Biochemist: The target is the divalent-cation tolerance protein CutA from Actinomycetes: MTAENVVVTTTTDSEDAARSLAAGAIEARLGACAQVLGPVTSVYRWEGAVQTEPEWRVEIKTTARRSEELTAHLLEHHTYDTPEVITTPITGGSPAYLSWLAEETR

The starting nanobody, numbered sequentially, is: DVQLVESGGGLVQAGGSLRVSCAASGRTLIITAMGWFRQAPGKEREFVAAIRWRNGNTYYADSVKGRFTISRDSAKNTVYLQMNSLKPEDTAVYYCAAASSYRRLDPAIEENYRYWGQGTQVTVSS

Computed backbone of the complex, before any changes:
């Protein structure tokens, strides 16, 4: 059973870039709500070396039906060479919020 | 590891055209940009052209804009450099280079490229 609602998460290197991705996704009606969080501390290994750097996270609530198009939209507007765009299922939530989410991403 | 093999160099008269190519093999999933650099005898290696793998954006040195075109075949992990209106000053060894980047790299900066081919000679005669 595939979740009907999802959070699509991406990460970028400035608050301005994160806000731009969030606004673009909402304006295109590919998400109902986008939240910008940051700075967060990212710890990861790249080419054998562990990196510790600040990043900004964008979390976008949408329907599973729109998630592939949202992912493509985020990749098109993302400036990273290897961007993170991942999808996490929403397994439940307040009914009015989820109904609104579905209406805004129709 | 990534291996880069250039081909297509040779001798051509001024005003002519030549196409060089570079095929990548090995762990090509880590490549995020490919480009061409060239080195004439007695000179430092200089940037020629590059392409970002994900979005296909292209970059050119001022000296080759309008004459050279970089392109790619993603299915073959191959980059091409079409060189038109060749001049004697284009004579050089042309090196293919590849880079891996998380955020973004400046494709004109030689130090951003980890993988290098052995080069192919291009000679432009008067």
């Amino acid at each position: 059973m595939t979740a009907e609602n999802v959070v699509v998460t991406t990460t970028t290197d400035s608050e301005d870039a994160a806000r731009s991705l969030a606004a673009g996704a909402i304006e295109a009606r590919l998400g109902a709500c986008a939240q910008v969080l940051g700075p967060v501390t990212s710890v990861y290994r790249w080419e054998g070396a562990v990196q510790t750097e600040p990043e900004w996270r964008v979390e976008i609530k949408t329907t599973a039906r729109r998630s592939e198009e949202l992912t493509a939209h985020l990749l098109e507007h993302h400036t990273y060479d290897t961007p993170e765009v991942i999808t996490t299922p929403i397994t439940g939530g307040s009914p009015a919020y989820l109904s609104w989410l579905a209406e805004e991403t129709r | 590891d990534v291996q880069l093999v250039e081909s297509g160099g040779g001798l051509v008269q001024a005003g002519g055209s030549l196409r060089v190519s570079c095929a990548a093999s090995g762990r090509t999933l880590i490549i995020t940009a490919m480009g061409w650099f060239r080195q004439a005898p007695g000179k430092e290696r200089e940037f020629v052209a590059a392409i970002r793998w994900r979005n296909g954006n292209t970059y050119y040195a001022d000296s080759v804009k309008g004459r050279f075109t970089i392109s790619r075949d993603s299915a073959k992990n191959t980059v091409y450099l079409q060189m038109n209106s060749l001049k004697p000053e284009d004579t050089a060894v042309y090196y293919c280079a590849a880079a891996s980047s998380y955020r973004r790299l400046d494709p004109a900066i030689e130090e951003n490229y980890r993988y290098w081919g052995q080069g192919t000679q291009v000679t432009v005669s008067s």

Structural biologist: All structures and binding outcomes here are computed, not measured.

Biochemist: What happens when the nanobody takes Arg52 to Ile, Arg54 to Lys, Tyr102 to Lys and Arg104 to Lys?

Structural biologist: In CDR2, Arg52 forms a salt bridge with target Asp81, and Arg54 hydrogen-bonds to the target backbone at Leu75, His78 and Tyr80. In CDR3, Tyr102 lies against target Tyr44 and Trp46, and Arg104 pairs with target Asp13. Computed binding drops sharply. No reliable complex emerges, and no single change can be blamed.

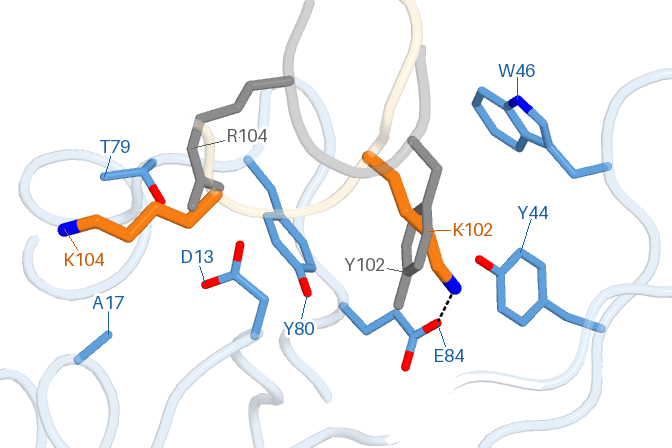
Tyr102 to Lys and Arg104 to Lys near target Asp13, Tyr44 and Trp46, with old side chains gray, new ones orange and target residues blue. In every panel, a dashed line is a polar contact in that particular model; the text goes by what most predictions agree on, which may be fewer bonds.

Biochemist: And Arg54 to His, Tyr102 to Phe, Leu105 to Pro and Arg114 to Thr?

Structural biologist: Besides the contacts just described, Tyr102 hydrogen-bonds to target Glu55, Leu105's backbone bonds to target Asp81, and Arg114 pairs with target Glu47. The predicted effect is strongly negative. The binder's placement is uncertain, though proline's missing backbone NH could contribute.

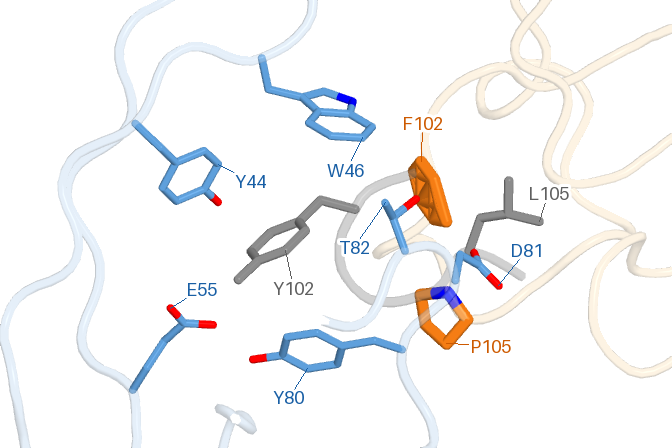
Tyr102 to Phe and Leu105 to Pro, overlaid on the parent's pose near target Glu55 and Asp81.

Biochemist: What about Arg52 to Lys alone?

Structural biologist: Arg52's partner is target Asp81. The change is predicted to improve binding, and this becomes the parent sequence. Lysine keeps the salt bridge and also rests against Asp81, perhaps because its slimmer tip fits more closely.

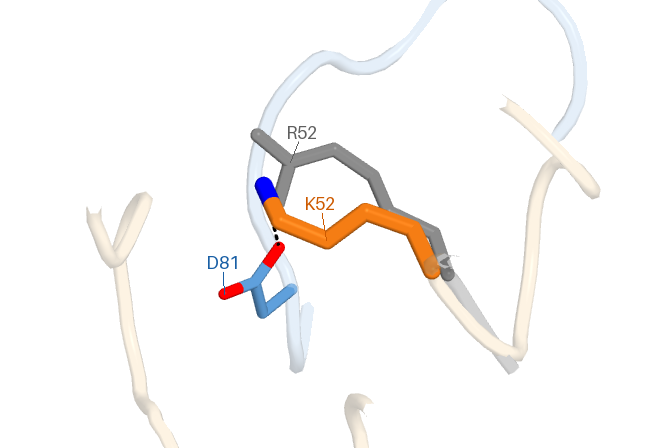
Arg52 to Lys beside target Asp81.

Biochemist: How about Gly56 to Asp, Tyr102 to Arg, Arg103 to Lys and Leu105 to Asn?

Structural biologist: Gly56 has no lasting contact, Tyr102 and Leu105 sit as before, and Arg103 pairs with target Asp13 and Glu53. The modelled interaction gets stronger, so all four carry forward. Arg102 still lies against target Tyr44 and Trp46, hydrogen-bonds to Tyr44 and adds salt bridges to Glu53 and Glu55. Lys103 keeps the Glu53 bridge, Asn105 only grazes Asp81, and Asp56 stays clear. Better charge matching at 102 is plausible, though not isolated here.

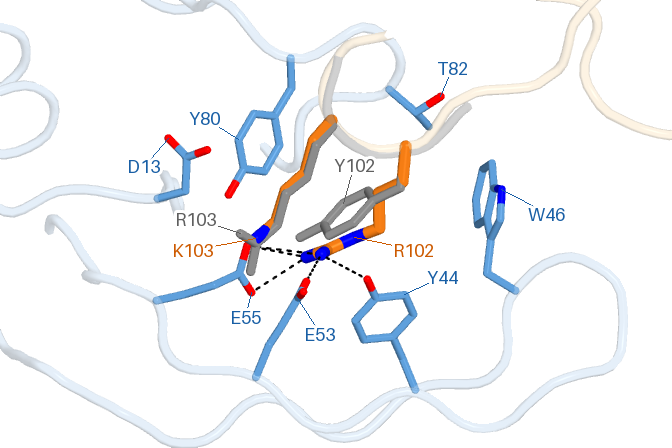
Tyr102 to Arg and Arg103 to Lys near target Tyr44, Trp46, Glu53 and Glu55.

Biochemist: What does Ala99 to Gly do?

Structural biologist: Ala99, in CDR3, has no consistent target contact. The change is predicted to be neutral and is not kept. Glycine makes none either, and Arg114 loses its salt bridge to target Glu47, suggesting that bridge matters little.

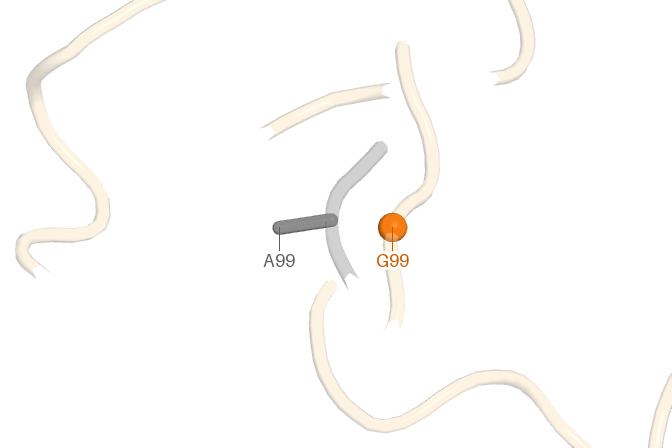
Ala99 to Gly, with no target residue close enough to draw.

Biochemist: Suppose we take Leu29 to Pro, Lys52 to Arg, Arg54 to Gly and Ser101 to Leu.

Structural biologist: Leu29, in CDR1, is off the interface, Lys52 and Ser101 engage target Asp81, and Arg54 holds the target backbone. This is predicted to be highly deleterious. There is no dependable model, but glycine cannot replace Arg54's side-chain hydrogen bonds.

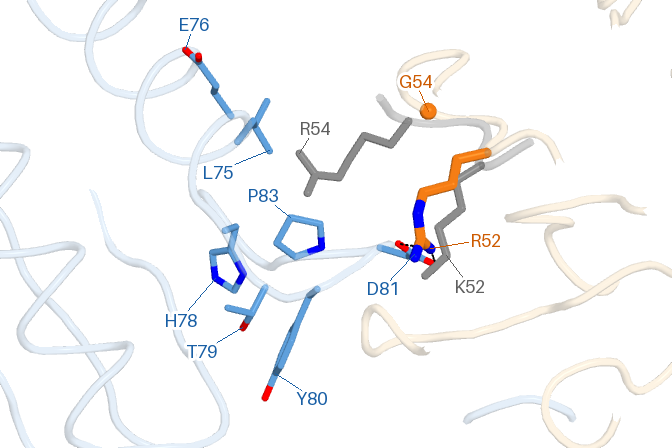
Arg54 to Gly and Lys52 to Arg near target Leu75, His78, Tyr80 and Asp81.

Biochemist: And Arg102 to Asp by itself?

Structural biologist: Arg102 bridges target Glu53 and Glu55. Computed binding goes down steeply, leaving no credible pose. A carboxylate facing two glutamates would probably be repelled.

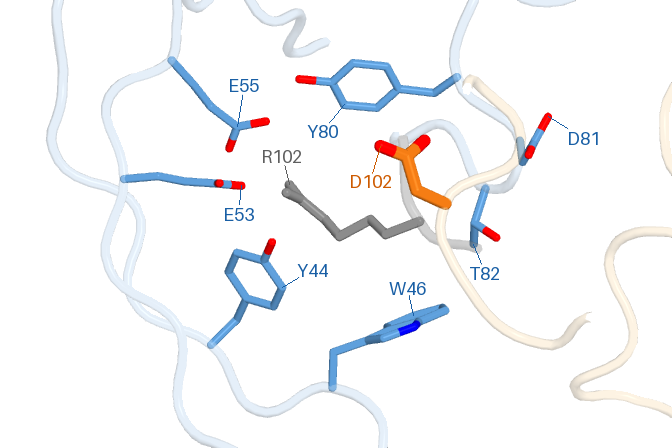
Arg102 to Asp, overlaid on the parent's pose near target Glu53 and Glu55.

Biochemist: What about Leu29 to Glu, Arg54 to Phe, Ser100 to Asn and Arg114 to Ile?

Structural biologist: Leu29 is free of the target, Arg54 bonds to its backbone, Ser100 brushes target Trp46 and Glu47, and Arg114 pairs with Glu47. The modelled interaction gets much weaker. Phe54 lies along target His78 through Asp81 without hydrogen bonding, Ile114 only skims Glu47, and contacts at 29 and 100 are unchanged. The missing bonds at 54 are a likely contributor.

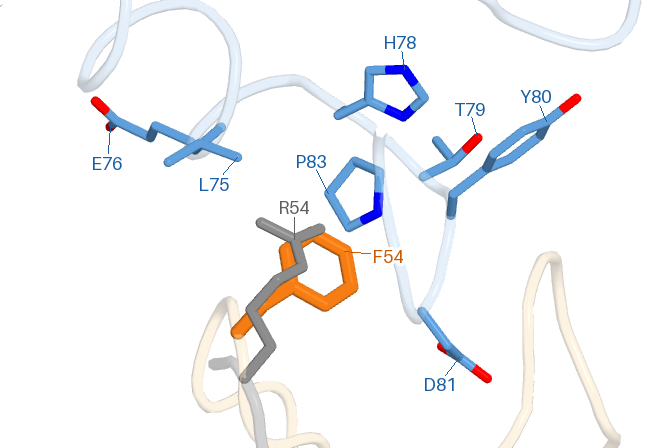
Arg54 to Phe near target His78, Thr79, Tyr80 and Asp81.

Biochemist: How do Lys52 to His, Arg54 to His, Ser100 to Asp and Arg102 to Lys fare?

Structural biologist: Lys52, Arg54 and Arg102 hold target Asp81, the backbone and the glutamate pair respectively, while Ser100 is peripheral. The set is predicted to impair binding severely. No arrangement is convincing, but shedding positive charge and adding an acid probably suits this acidic surface poorly.

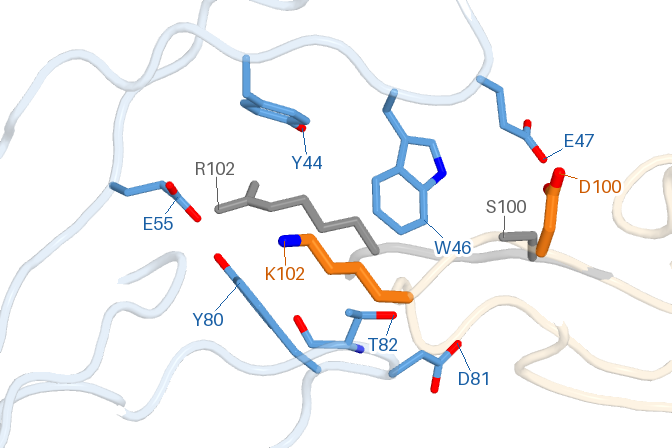
Arg102 to Lys and Ser100 to Asp, overlaid on the parent's pose near target Trp46, Glu47 and Glu55.

Biochemist: And Ile30 to Thr, Arg54 to Met, Ser100 to Ala and Ser101 to Arg?

Structural biologist: Ile30 and Ser100 have little or no contact, Arg54 bonds to the target backbone, and Ser101 to target Asp81 and Thr82. The predicted effect is heavily negative. With no trustworthy structure, lost bonds at 54 and crowding at 101 are only possibilities.

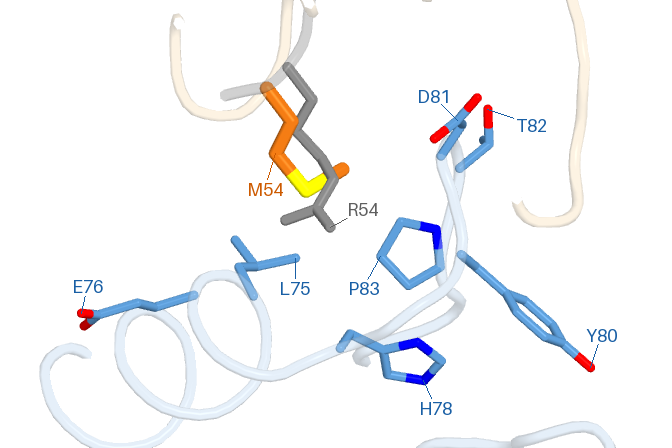
Arg54 to Met near target Leu75, His78, Tyr80 and Pro83.

Biochemist: What if the only change is Arg102 to Phe?

Structural biologist: Arg102 meets both aromatic and acidic target residues. Computed binding goes down. Phenylalanine keeps contact with target Tyr44 and Trp46 and the backbone bonds to Asp81 and Thr82, but loses both salt bridges and the Tyr44 hydrogen bond. Small shifts at binder Lys52 and Arg104 accompany this. Aromatic contact apparently holds the pose, while arginine's polar contacts add to it.

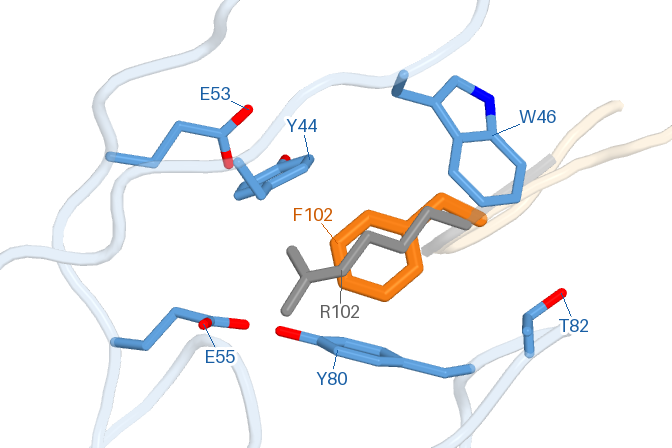
Arg102 to Phe near target Tyr44, Trp46, Glu53 and Glu55.

Biochemist: What about Leu29 to Ile, Ile30 to Leu, Lys52 to Arg and Lys103 to Thr?

Structural biologist: The first two have no steady partners. Lys52 pairs with target Asp81, and Lys103 pairs with target Glu53 while touching Asp13 and Tyr80. The design is predicted to be very deleterious, with no well-defined complex. Threonine's short, uncharged side chain may be responsible, though Arg52 also undoes an earlier gain.

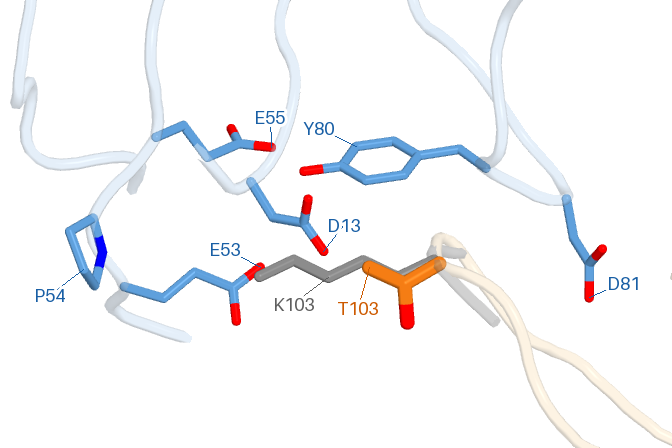
Lys103 to Thr near target Asp13, Glu53 and Tyr80.

Biochemist: And Met34 to Thr, Trp53 to Leu, Ala99 to Gly and Ser101 to Gly?

Structural biologist: Only Ser101 steadily touches the target, at Asp81 and Thr82. Computed binding goes up, making this the parent sequence. Gly101 keeps just the backbone bond to Thr82, Asn105 gains a backbone bond to Asp81, and the other three remain out of contact. The loop may settle more easily, but the contacts don't show which change helps.

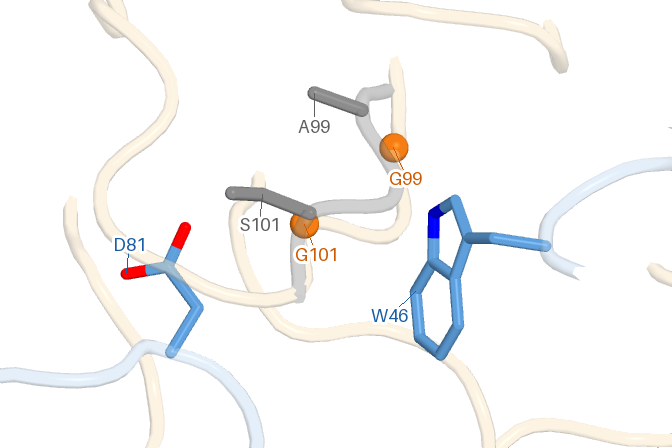
Ser101 to Gly and Ala99 to Gly near target Trp46 and Asp81.

Biochemist: What of Lys52 to Phe, Gly101 to Asn, Arg102 to Lys and Asn105 to Asp?

Structural biologist: Lys52 and Asn105 hold target Asp81, Gly101 holds Thr82, and Arg102 bridges the target's glutamates. The modelled interaction becomes far weaker, and the pose is unresolved. Removing a positive charge near Asp81 while adding a negative one could explain it.

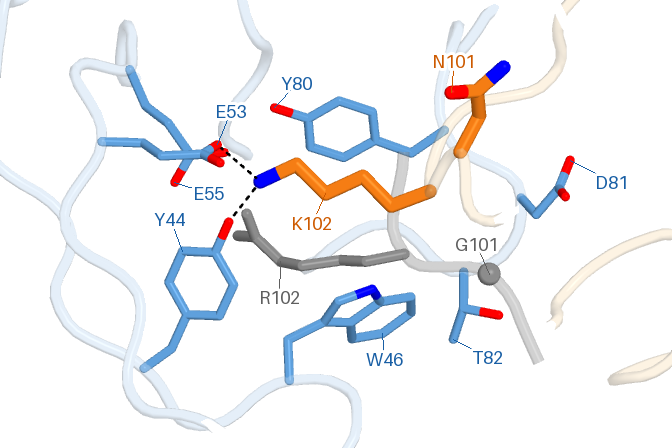
Arg102 to Lys and Gly101 to Asn near target Glu53, Glu55, Asp81 and Thr82.

Biochemist: How about Arg54 to Leu alone?

Structural biologist: Arg54 makes its target backbone bonds and leans against target Pro83. The change is predicted to impair binding greatly. Leucine retains only the Pro83 contact, which suggests the hydrogen bonds are what count.

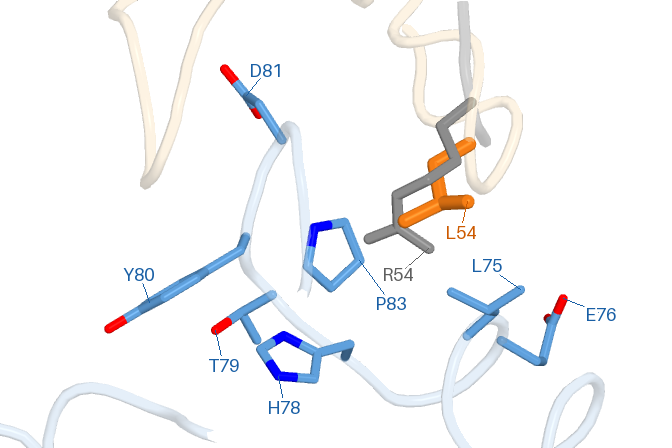
Arg54 to Leu near target Leu75, His78, Tyr80 and Pro83.

Biochemist: And Arg54 to Trp, Ser100 to Thr, Arg102 to Ile and Arg104 to Ser?

Structural biologist: Ser100 is marginal, Arg54 and Arg102 sit as before, and Arg104 bonds to target Asp13 and Thr79. The predicted effect is sharply negative. No reliable pose remains, plausibly because three well-connected arginines disappear together.

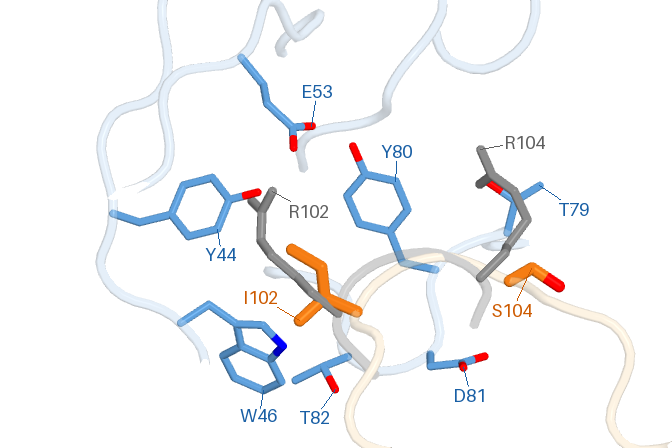
Arg102 to Ile and Arg104 to Ser near target Tyr44, Trp46, Glu53 and Thr79.

Biochemist: Which design is best overall?

Structural biologist: The parent sequence carrying Thr34, Lys52, Leu53, Asp56, Gly99, Gly101, Arg102, Lys103 and Asn105. Its interface is confidently modelled, and its predicted binding far exceeds the starting design's: DVQLVESGGGLVQAGGSLRVSCAASGRTLIITATGWFRQAPGKEREFVAAIKLRNDNTYYADSVKGRFTISRDSAKNTVYLQMNSLKPEDTAVYYCAAGSGRKRNDPAIEENYRYWGQGTQVTVSS

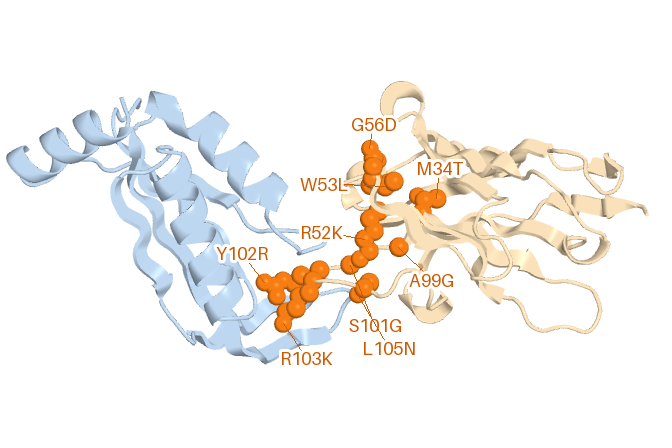
The final complex, with the target pale blue, the binder pale orange and changed side chains as orange spheres.

Biochemist: So what does this target want?

Structural biologist: The predictions favor positive side chains facing its acidic residues. Binder position 52 prefers lysine to arginine against target Asp81. Position 54 favors arginine, whose guanidinium can donate several hydrogen bonds to the target backbone; every design replacing it fares far worse. Position 102 favors arginine, which lies against target Tyr44 and Trp46 while reaching Glu53 and Glu55. Lys103 and Arg104 cover target Glu53 and Asp13, although neither is tested alone.

The CDR3 backbone also bonds to target Asp81 and Thr82, and the better designs keep position 101 small. The predictions argue against an acid at 102, hydrophobic replacements at 54 or 102, and stripping positive charge from the centre of the interface.